User: The target is a lipocalin-like domain-containing protein.

Target sequence: MKHLIYFTFIMLCSTSQAQEVRPPKSTTEQFVGTWSLIAVENTNPDGSKTLPYGRNPVGLLVFTEAGDYALQILKATRPKVAAGDKNKATADENAALVQGNNSHFGSYTVHPEKRTIDFNVQHAFYPNWEGNVQVRSYKLENDILSYVVTNTTNGGAITATVVWKKK

Starting minibinder sequence: NNAAEAQRYVETLELLQKRIEDVKAAGDDSEDAKEDLEELQDAYESVALAFGKWLREQMKKEAQ

Predicted starting complex, target first:
């Protein structure tokens, strides 16, 4: 009598969770959420690059479903007020804090056919922007939003590239 | 046009690479610095994948 040894292959059922199939989000819906600043860079007309918020800027950009936005960008190396009281900052301290800041909020509109987003600036740290529309040429790739800013306040022919990552 | 579009992808990747290099060169081992580096690397990878996908789609269109 011969004993046959056979290997029973136990098929490991890998349970992959079936991903829910959803309709594609509209482009405007893809903007909705909270975004962290990744990079900001100016390009001068001669092609040279500068960092308007330094080497390590921080920022937050929020788009709401209701069509509102809020934007803040801060230079990470802003000086602390030596007196420890915001109301007692020196003129130079206040100038550095203002120059290290960009903040505005209002409503937004996305134009996918032109690949532009319009920021209708209702309020800004710089009052001269209020009531204006800032039009930005964007790219939206997965969770990365980038756009180009023309005619910056630092000299009309300068462009800026701003990169955001969705939280 | 395709050349301008590719240039925007390349410029964004170069900017992200410069940020990654700066964070690494700082040598900061804090948890905040590690999170910043991971976020930058994830952004770089996301843009690089999008660029690769875009290139493949352009090559399919030109094969027509």
């Amino acid at each position: 009598m011969k004993h046959l040894i056979y290997f029973t292959f136990i098929m490991l059922c890998s349970t992959s969770q079936a991903q829910e199939v959803r309709p594609p989000k509209s482009t405007t819906e893809q903007f909705v959420g909270t975004w962290s600043l990744i990079a900001v860079e100016n390009t001068n007309p001669d092609g040279s690059k500068t960092l308007p918020y330094g080497r390590n800027p921080v920022g937050l950009l929020v788009f709401t479903e209701a069509g509102d936005y809020a934007l803040q960008i801060l230079k990470a190396t802003r000086p602390k007020v030596a007196a420890g009281d915001k109301n007692k900052a020196t003129a130079d301290e206040n100038a550095a804090l203002v120059q290290g800041n960009n903040s505005h909020f209002g409503s937004y509109t996305v134009h996918p056919e032109k690949r532009t987003i319009d920021f209708n600036v209702q309020h800004a740290f710089y009052p001269n922007w209020e009531g204006n529309v800032q039009v930005r040429s964007y790219k939206l790739e997965n969770d990365i939003l980038s756009y180009v800013v023309t005619n910056t306040t630092n000299g009309g022919a300068i462009t800026a590239t701003v990169v955001w990552k969705k939280k | 046009n395709n050349a301008a579009e590719a240039q925007r992808y390349v410029e964004t990747l170069e900017l992200l690479q410069k940020r990654i290099e700066d964070v690494k060169a700082a040598g900061d081992d804090s948890e905040d610095a590690k999170e910043d580096l991971e976020e930058l690397q994830d952004a770089y990878e996301s843009v690089a994948l999008a660029f690769g996908k875009w290139l493949r789609e352009q090559m399919k269109k030109e094969a027509q």

Reply: All structures and binding outcomes discussed here are computed predictions, not measurements.

User: What does K18R do to the binder?

Reply: Lys18, on the binder's first helix, forms a salt bridge with target Glu41. The mutation is predicted to boost binding, so this variant becomes the parent sequence. Arg18 keeps the bridge and rests against target Lys49, despite their like charges. Binder Arg19 also rearranges, trading hydrogen bonds to the target backbone at Ile38 and Arg55 for a salt bridge to Glu41 and packing against Ala39 and Leu51. The gain may come from two arginines sharing one carboxylate.

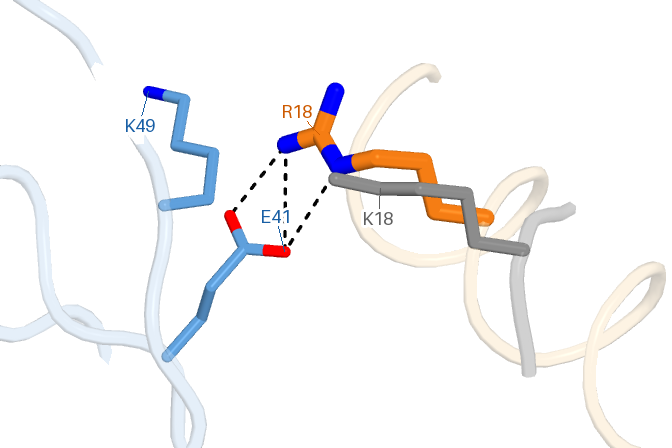
K18R, with the old side chain in gray, the new one in orange, and target Glu41 and Lys49 in blue. Only one of the repeated predictions is pictured each time, with dashes for its possible hydrogen bonds; the text follows the consensus of the predictions, so the two can differ.

User: What about R8M?

Reply: Binder Arg8 hydrogen-bonds to the side chain and backbone of target Ser137 and lies against Lys139. Methionine is predicted to diminish binding, and the parent sequence stays as it is. Met8 touches target Tyr138 and Lys139, but that packing probably cannot make up for the lost hydrogen bonds.

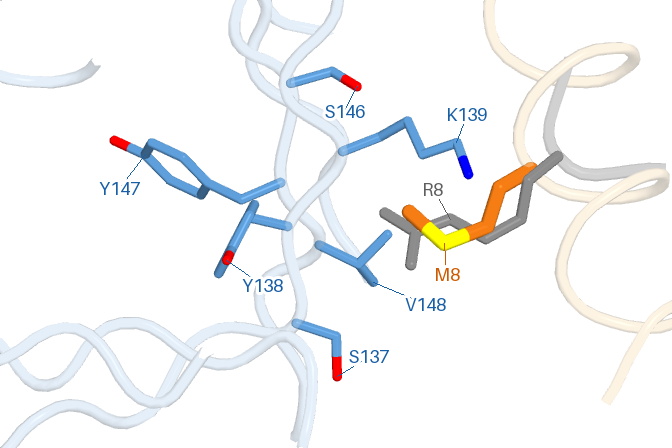
R8M beside target residues including Ser137, Tyr138 and Lys139.

User: How does E5F fare?

Reply: Glu5, near the start of the first helix, forms salt bridges with target Arg115 and Lys139. Predicted binding diminishes with this mutation, so Glu5 stays. Phe5 leans on Arg115 but loses both bridges, which suggests that this basic patch prefers a negative charge to a ring.

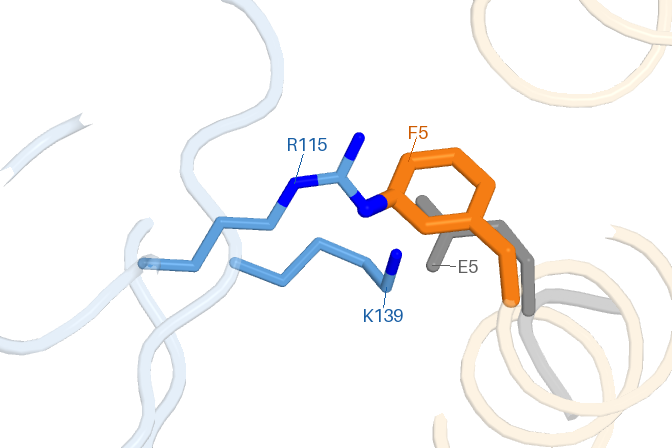
E5F with target Arg115 and Lys139.

User: And E39I, on the second helix?

Reply: Binder Glu39 rests against target Ile38. Isoleucine is predicted to leave binding about the same and is not carried forward. Ile39 contacts target Lys165 instead, and several contacts elsewhere change, including loss of the bridge from binder Arg19 to target Glu41. These shifts have no clear net effect.

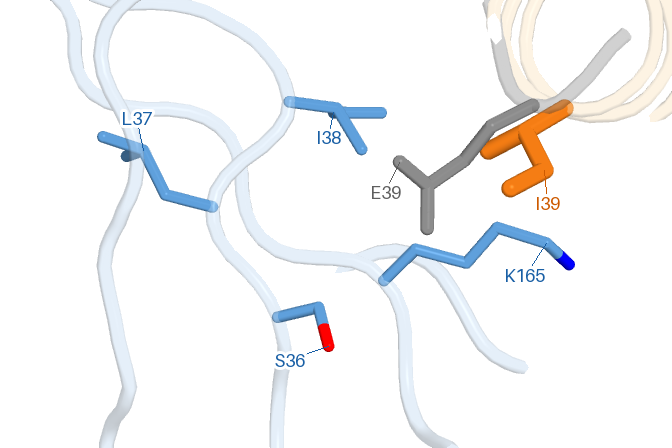
E39I near target Ser36, Leu37, Ile38 and Lys165.

User: What happens with E5Y?

Reply: This also replaces the glutamate that pairs with target Arg115 and Lys139. It is predicted to diminish binding sharply, and the parent sequence stands. Tyr5 lies against both residues without offsetting their charge, a likely source of the loss. The contacts do not explain why it fares worse than phenylalanine.

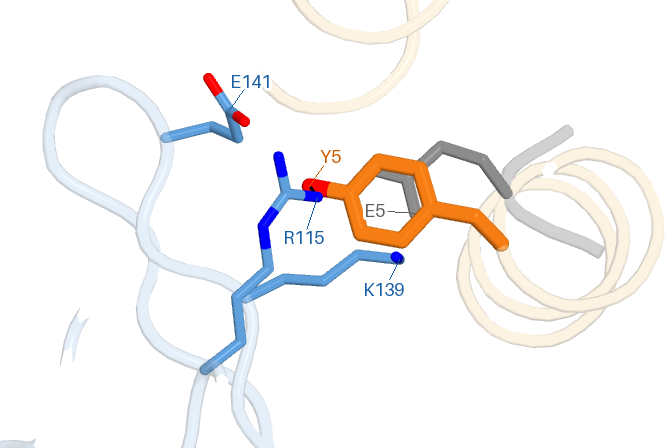
E5Y with target Arg115, Lys139 and Glu141.

User: What does Y9F change?

Reply: Tyr9, on the first helix, sits against target Lys139 and Glu141 and hydrogen-bonds to the latter. Predicted binding is essentially unchanged, and the mutation is not kept. Phe9 preserves the packing without the hydrogen bond, so a hydroxyl at the tip of this ring seems to add little.

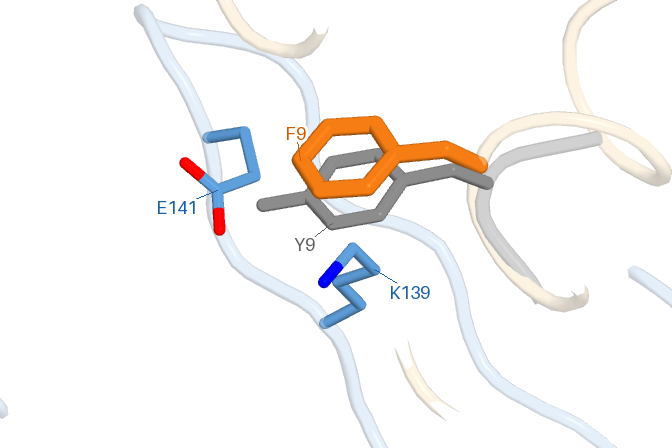
Y9F beside target Lys139 and Glu141.

User: How about E5H?

Reply: The salt bridges from binder Glu5 to target Arg115 and Lys139 are again the contacts in question. Histidine is expected to diminish binding and is set aside. His5 hydrogen-bonds to both residues, while binder Arg8 loses its bond to the backbone of target Ser137. A mostly neutral side chain appears to be a poor substitute for a carboxylate here.

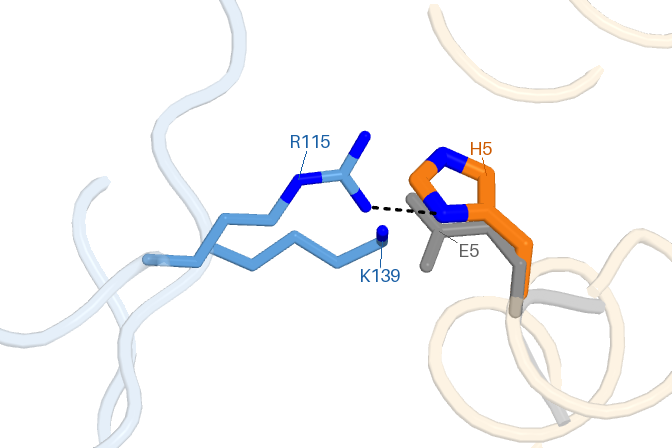
E5H next to target Arg115 and Lys139.

User: And E5D?

Reply: In the parent sequence, Glu5 reaches both target Arg115 and Lys139. With aspartate, predicted binding holds about level, so Glu5 is retained. The shorter Asp5 bridges only to Arg115, and binder Leu15 gains contact with target Val163. Set beside the three ring substitutions, this suggests that negative charge matters more than making both bridges.

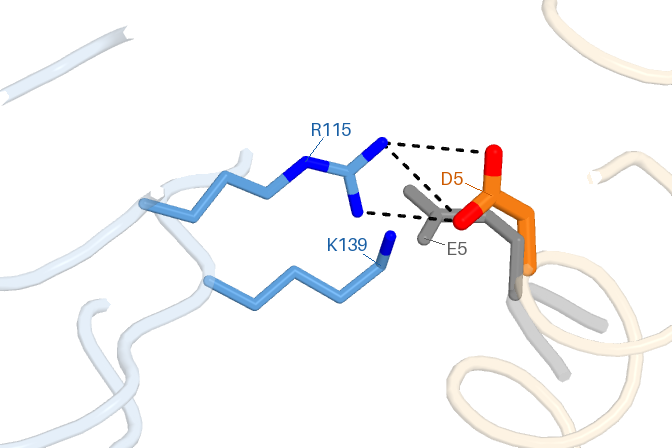
E5D with target Arg115 and Lys139.

User: What does Y9S do?

Reply: Binder Tyr9 lays its ring against target Lys139 and Glu141, with a hydrogen bond to Glu141. Serine is predicted to boost binding greatly, and the parent sequence now carries Y9S/K18R. Ser9 hydrogen-bonds to both target residues. Elsewhere, binder Leu15 gains packing against target Val163, and binder Ala43 against target Ile144. A small polar side chain may let both helices settle closer to the target's strands.

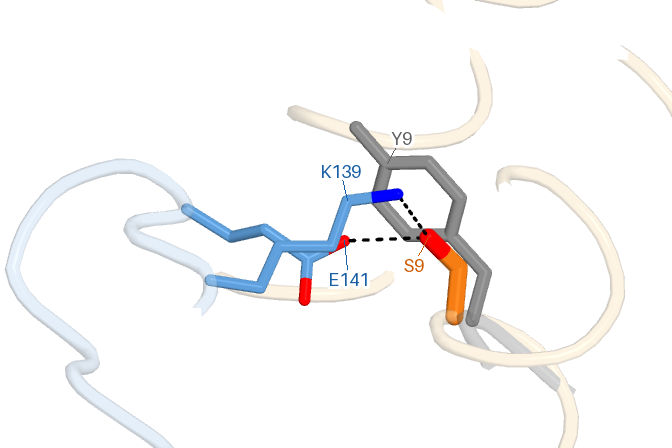
Y9S beside target Lys139 and Glu141.

User: What is the effect of L15K?

Reply: Leu15, on the first helix, nestles against target Glu41, Thr161 and Val163. Lysine is predicted to diminish binding severely, so Leu15 stays. The binder adopts a different pose in which Lys15 has no lasting contact with the target. Even with Glu41 nearby, this spot probably needs nonpolar packing.

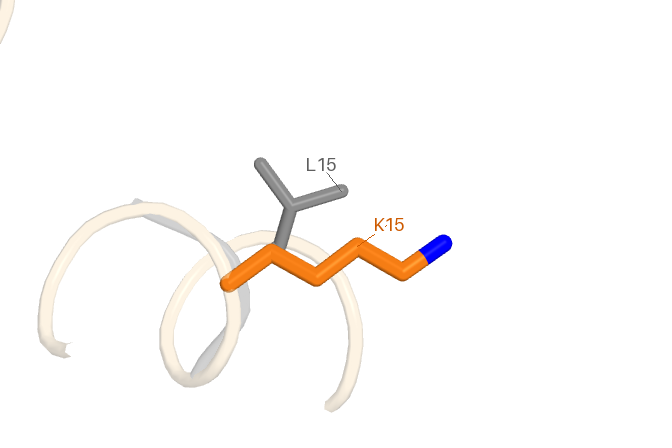
L15K, with the old binder laid onto the new pose and no target residue close enough to draw.

User: How does D42E compare?

Reply: Asp42, on the second helix, forms a salt bridge with target Lys165. The mutation makes no appreciable difference to predicted binding and is not adopted. Glu42 forms the same bridge, presumably because the flexible lysine can meet an acid of either length.

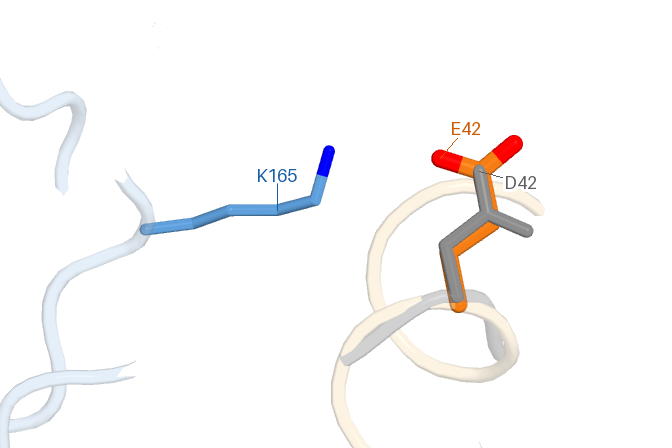
D42E with target Lys165.

User: What about L15R?

Reply: Binder Leu15 packs against target Glu41, Thr161 and Val163. Predicted binding diminishes steeply with arginine, leaving the parent sequence in place. As with lysine, the pose changes and the new side chain finds no stable partner. A long, charged residue seems ill suited to the surface around Thr161 and Val163.

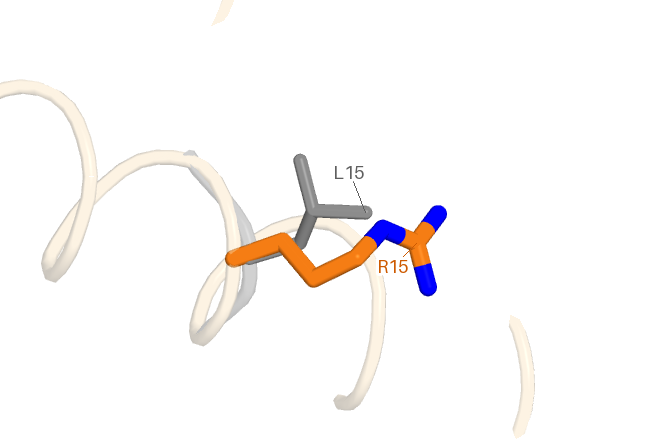
L15R, with the old binder superimposed on the new pose and no target residue near enough to show.

User: What happens with S9Q?

Reply: Binder Ser9 hydrogen-bonds to target Lys139 and Glu141. Glutamine is predicted to diminish binding greatly, so serine is kept. Gln9 lies against Lys139 but makes neither hydrogen bond, and binder Leu15 loses its contact with target Val163. Polarity alone appears insufficient, perhaps because the longer side chain holds the helix away.

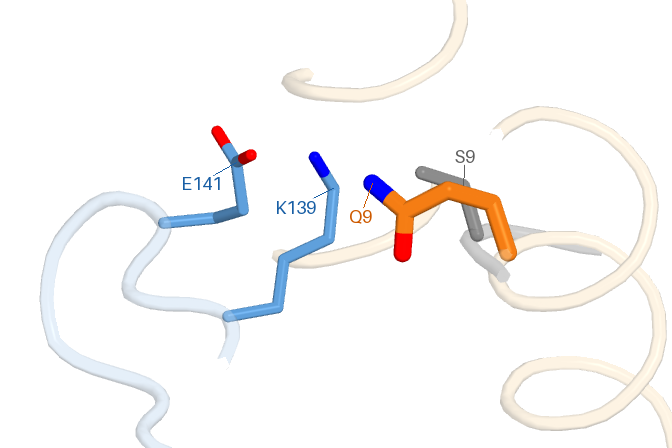
S9Q with target Lys139 and Glu141.

User: And E39M?

Reply: Binder Glu39 touches target Ile38. Computed binding stays about where it is, and so the parent sequence does too. Met39 keeps that contact, although binder Asp42 loses its salt bridge to target Lys165. Neither that bridge nor the charge at position 39 looks essential.

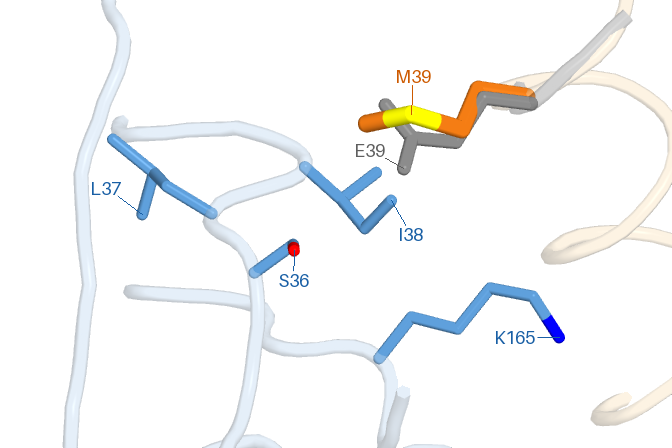
E39M near target Ser36, Leu37, Ile38 and Lys165.

User: What does D22S do?

Reply: Asp22, toward the end of the first helix, forms a salt bridge with target Arg55. This mutation is predicted to diminish binding by a wide margin and is dropped. The binder takes a different pose, with Ser22 making no consistent target contact. The charge pair may help hold this end of the helix in place.

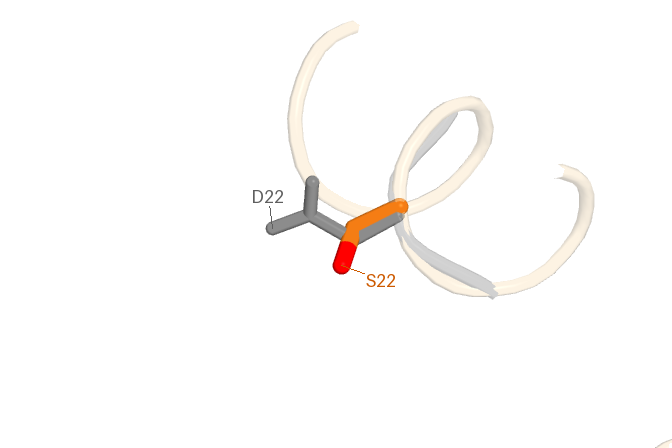
D22S, with the old binder overlaid on the new pose and no target residue close enough to draw.

User: How does E39D fare?

Reply: The parent sequence has Glu39 against target Ile38. Predicted binding is much the same with aspartate, which is not carried forward. The shorter Asp39 only grazes Ile38. Since isoleucine and methionine are tolerated too, this position probably contributes little.

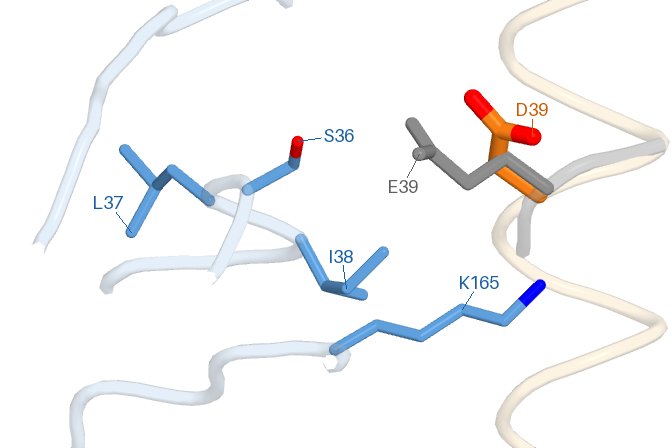
E39D beside target Ser36, Leu37, Ile38 and Lys165.

User: What about D22E?

Reply: Binder Asp22 pairs with target Arg55. Glutamate is expected to leave binding roughly unchanged, and Asp22 stays. Glu22 merely brushes target Leu51 and Arg55, and binder Arg19 loses contact with target Ala39. Given the serine result, a negative charge near Arg55 may be enough even without a well-formed salt bridge.

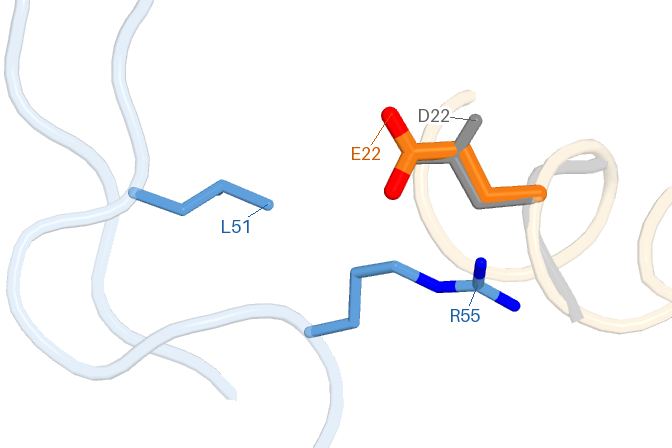
D22E with target Leu51 and Arg55.

User: What is the effect of L15S?

Reply: Binder Leu15 sits among target Glu41, Thr161 and Val163. Serine is predicted to diminish binding, though less than lysine or arginine, and is not kept. The pose changes again, and Ser15 has no persistent target contact. Losing leucine's packing probably hurts in all three variants, with a positive charge perhaps adding to the cost.

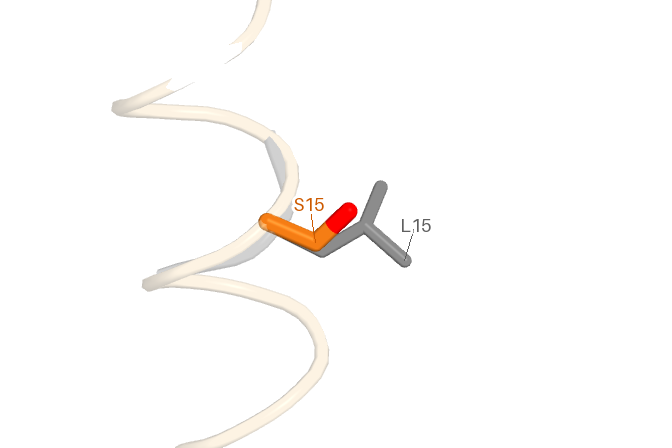
L15S, with the old binder placed on the new pose and no target residue near enough to show.

User: How about S9V?

Reply: Binder Ser9 makes hydrogen bonds to target Lys139 and Glu141. Valine strongly diminishes predicted binding, so Ser9 remains. Val9 scarcely reaches either residue, and the pose shifts. Valine is fairly small, but it is branched and lacks a hydroxyl, suggesting that serine's compact shape and hydrogen bonding work together.

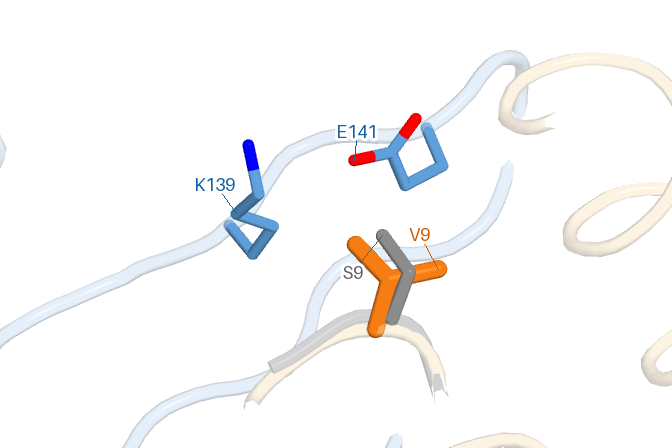
S9V beside target Lys139 and Glu141.

User: Which variant is best overall?

Reply: Y9S/K18R, which is predicted to boost binding greatly over the starting sequence and has a confidently modelled interface.

Its sequence: NNAAEAQRSVETLELLQRRIEDVKAAGDDSEDAKEDLEELQDAYESVALAFGKWLREQMKKEAQ

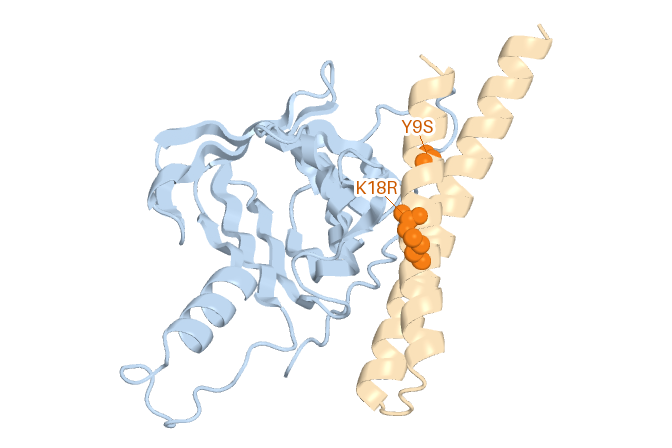
The whole Y9S/K18R complex, with the target in pale blue, the binder in pale orange and the mutated side chains as orange spheres.

User: What does this target want from a binder?

Reply: The predictions favor an interface carried mainly by the first helix. They call for an acid at binder position 5, facing target Arg115 and Lys139, and another at 22, near target Arg55; aspartate or glutamate serves at either. Position 9 does best with serine, which hydrogen-bonds to target Lys139 and Glu141. Position 15 favors leucine's nonpolar bulk against target Thr161 and Val163. Arginine is preferred to methionine at 8, where it bonds to target Ser137, and to lysine at 18, where it joins binder Arg19 around target Glu41.

The second helix adds packing from Ala43, Val47 and Ala50 around target Glu141 and Ile144, though no variant tests those residues. Its positions 39 and 42 tolerate the substitutions tried.

The predictions argue against uncharged rings at binder position 5, aromatic residues, glutamine or valine at 9, basic residues or serine at 15, and removing the negative charge at 22.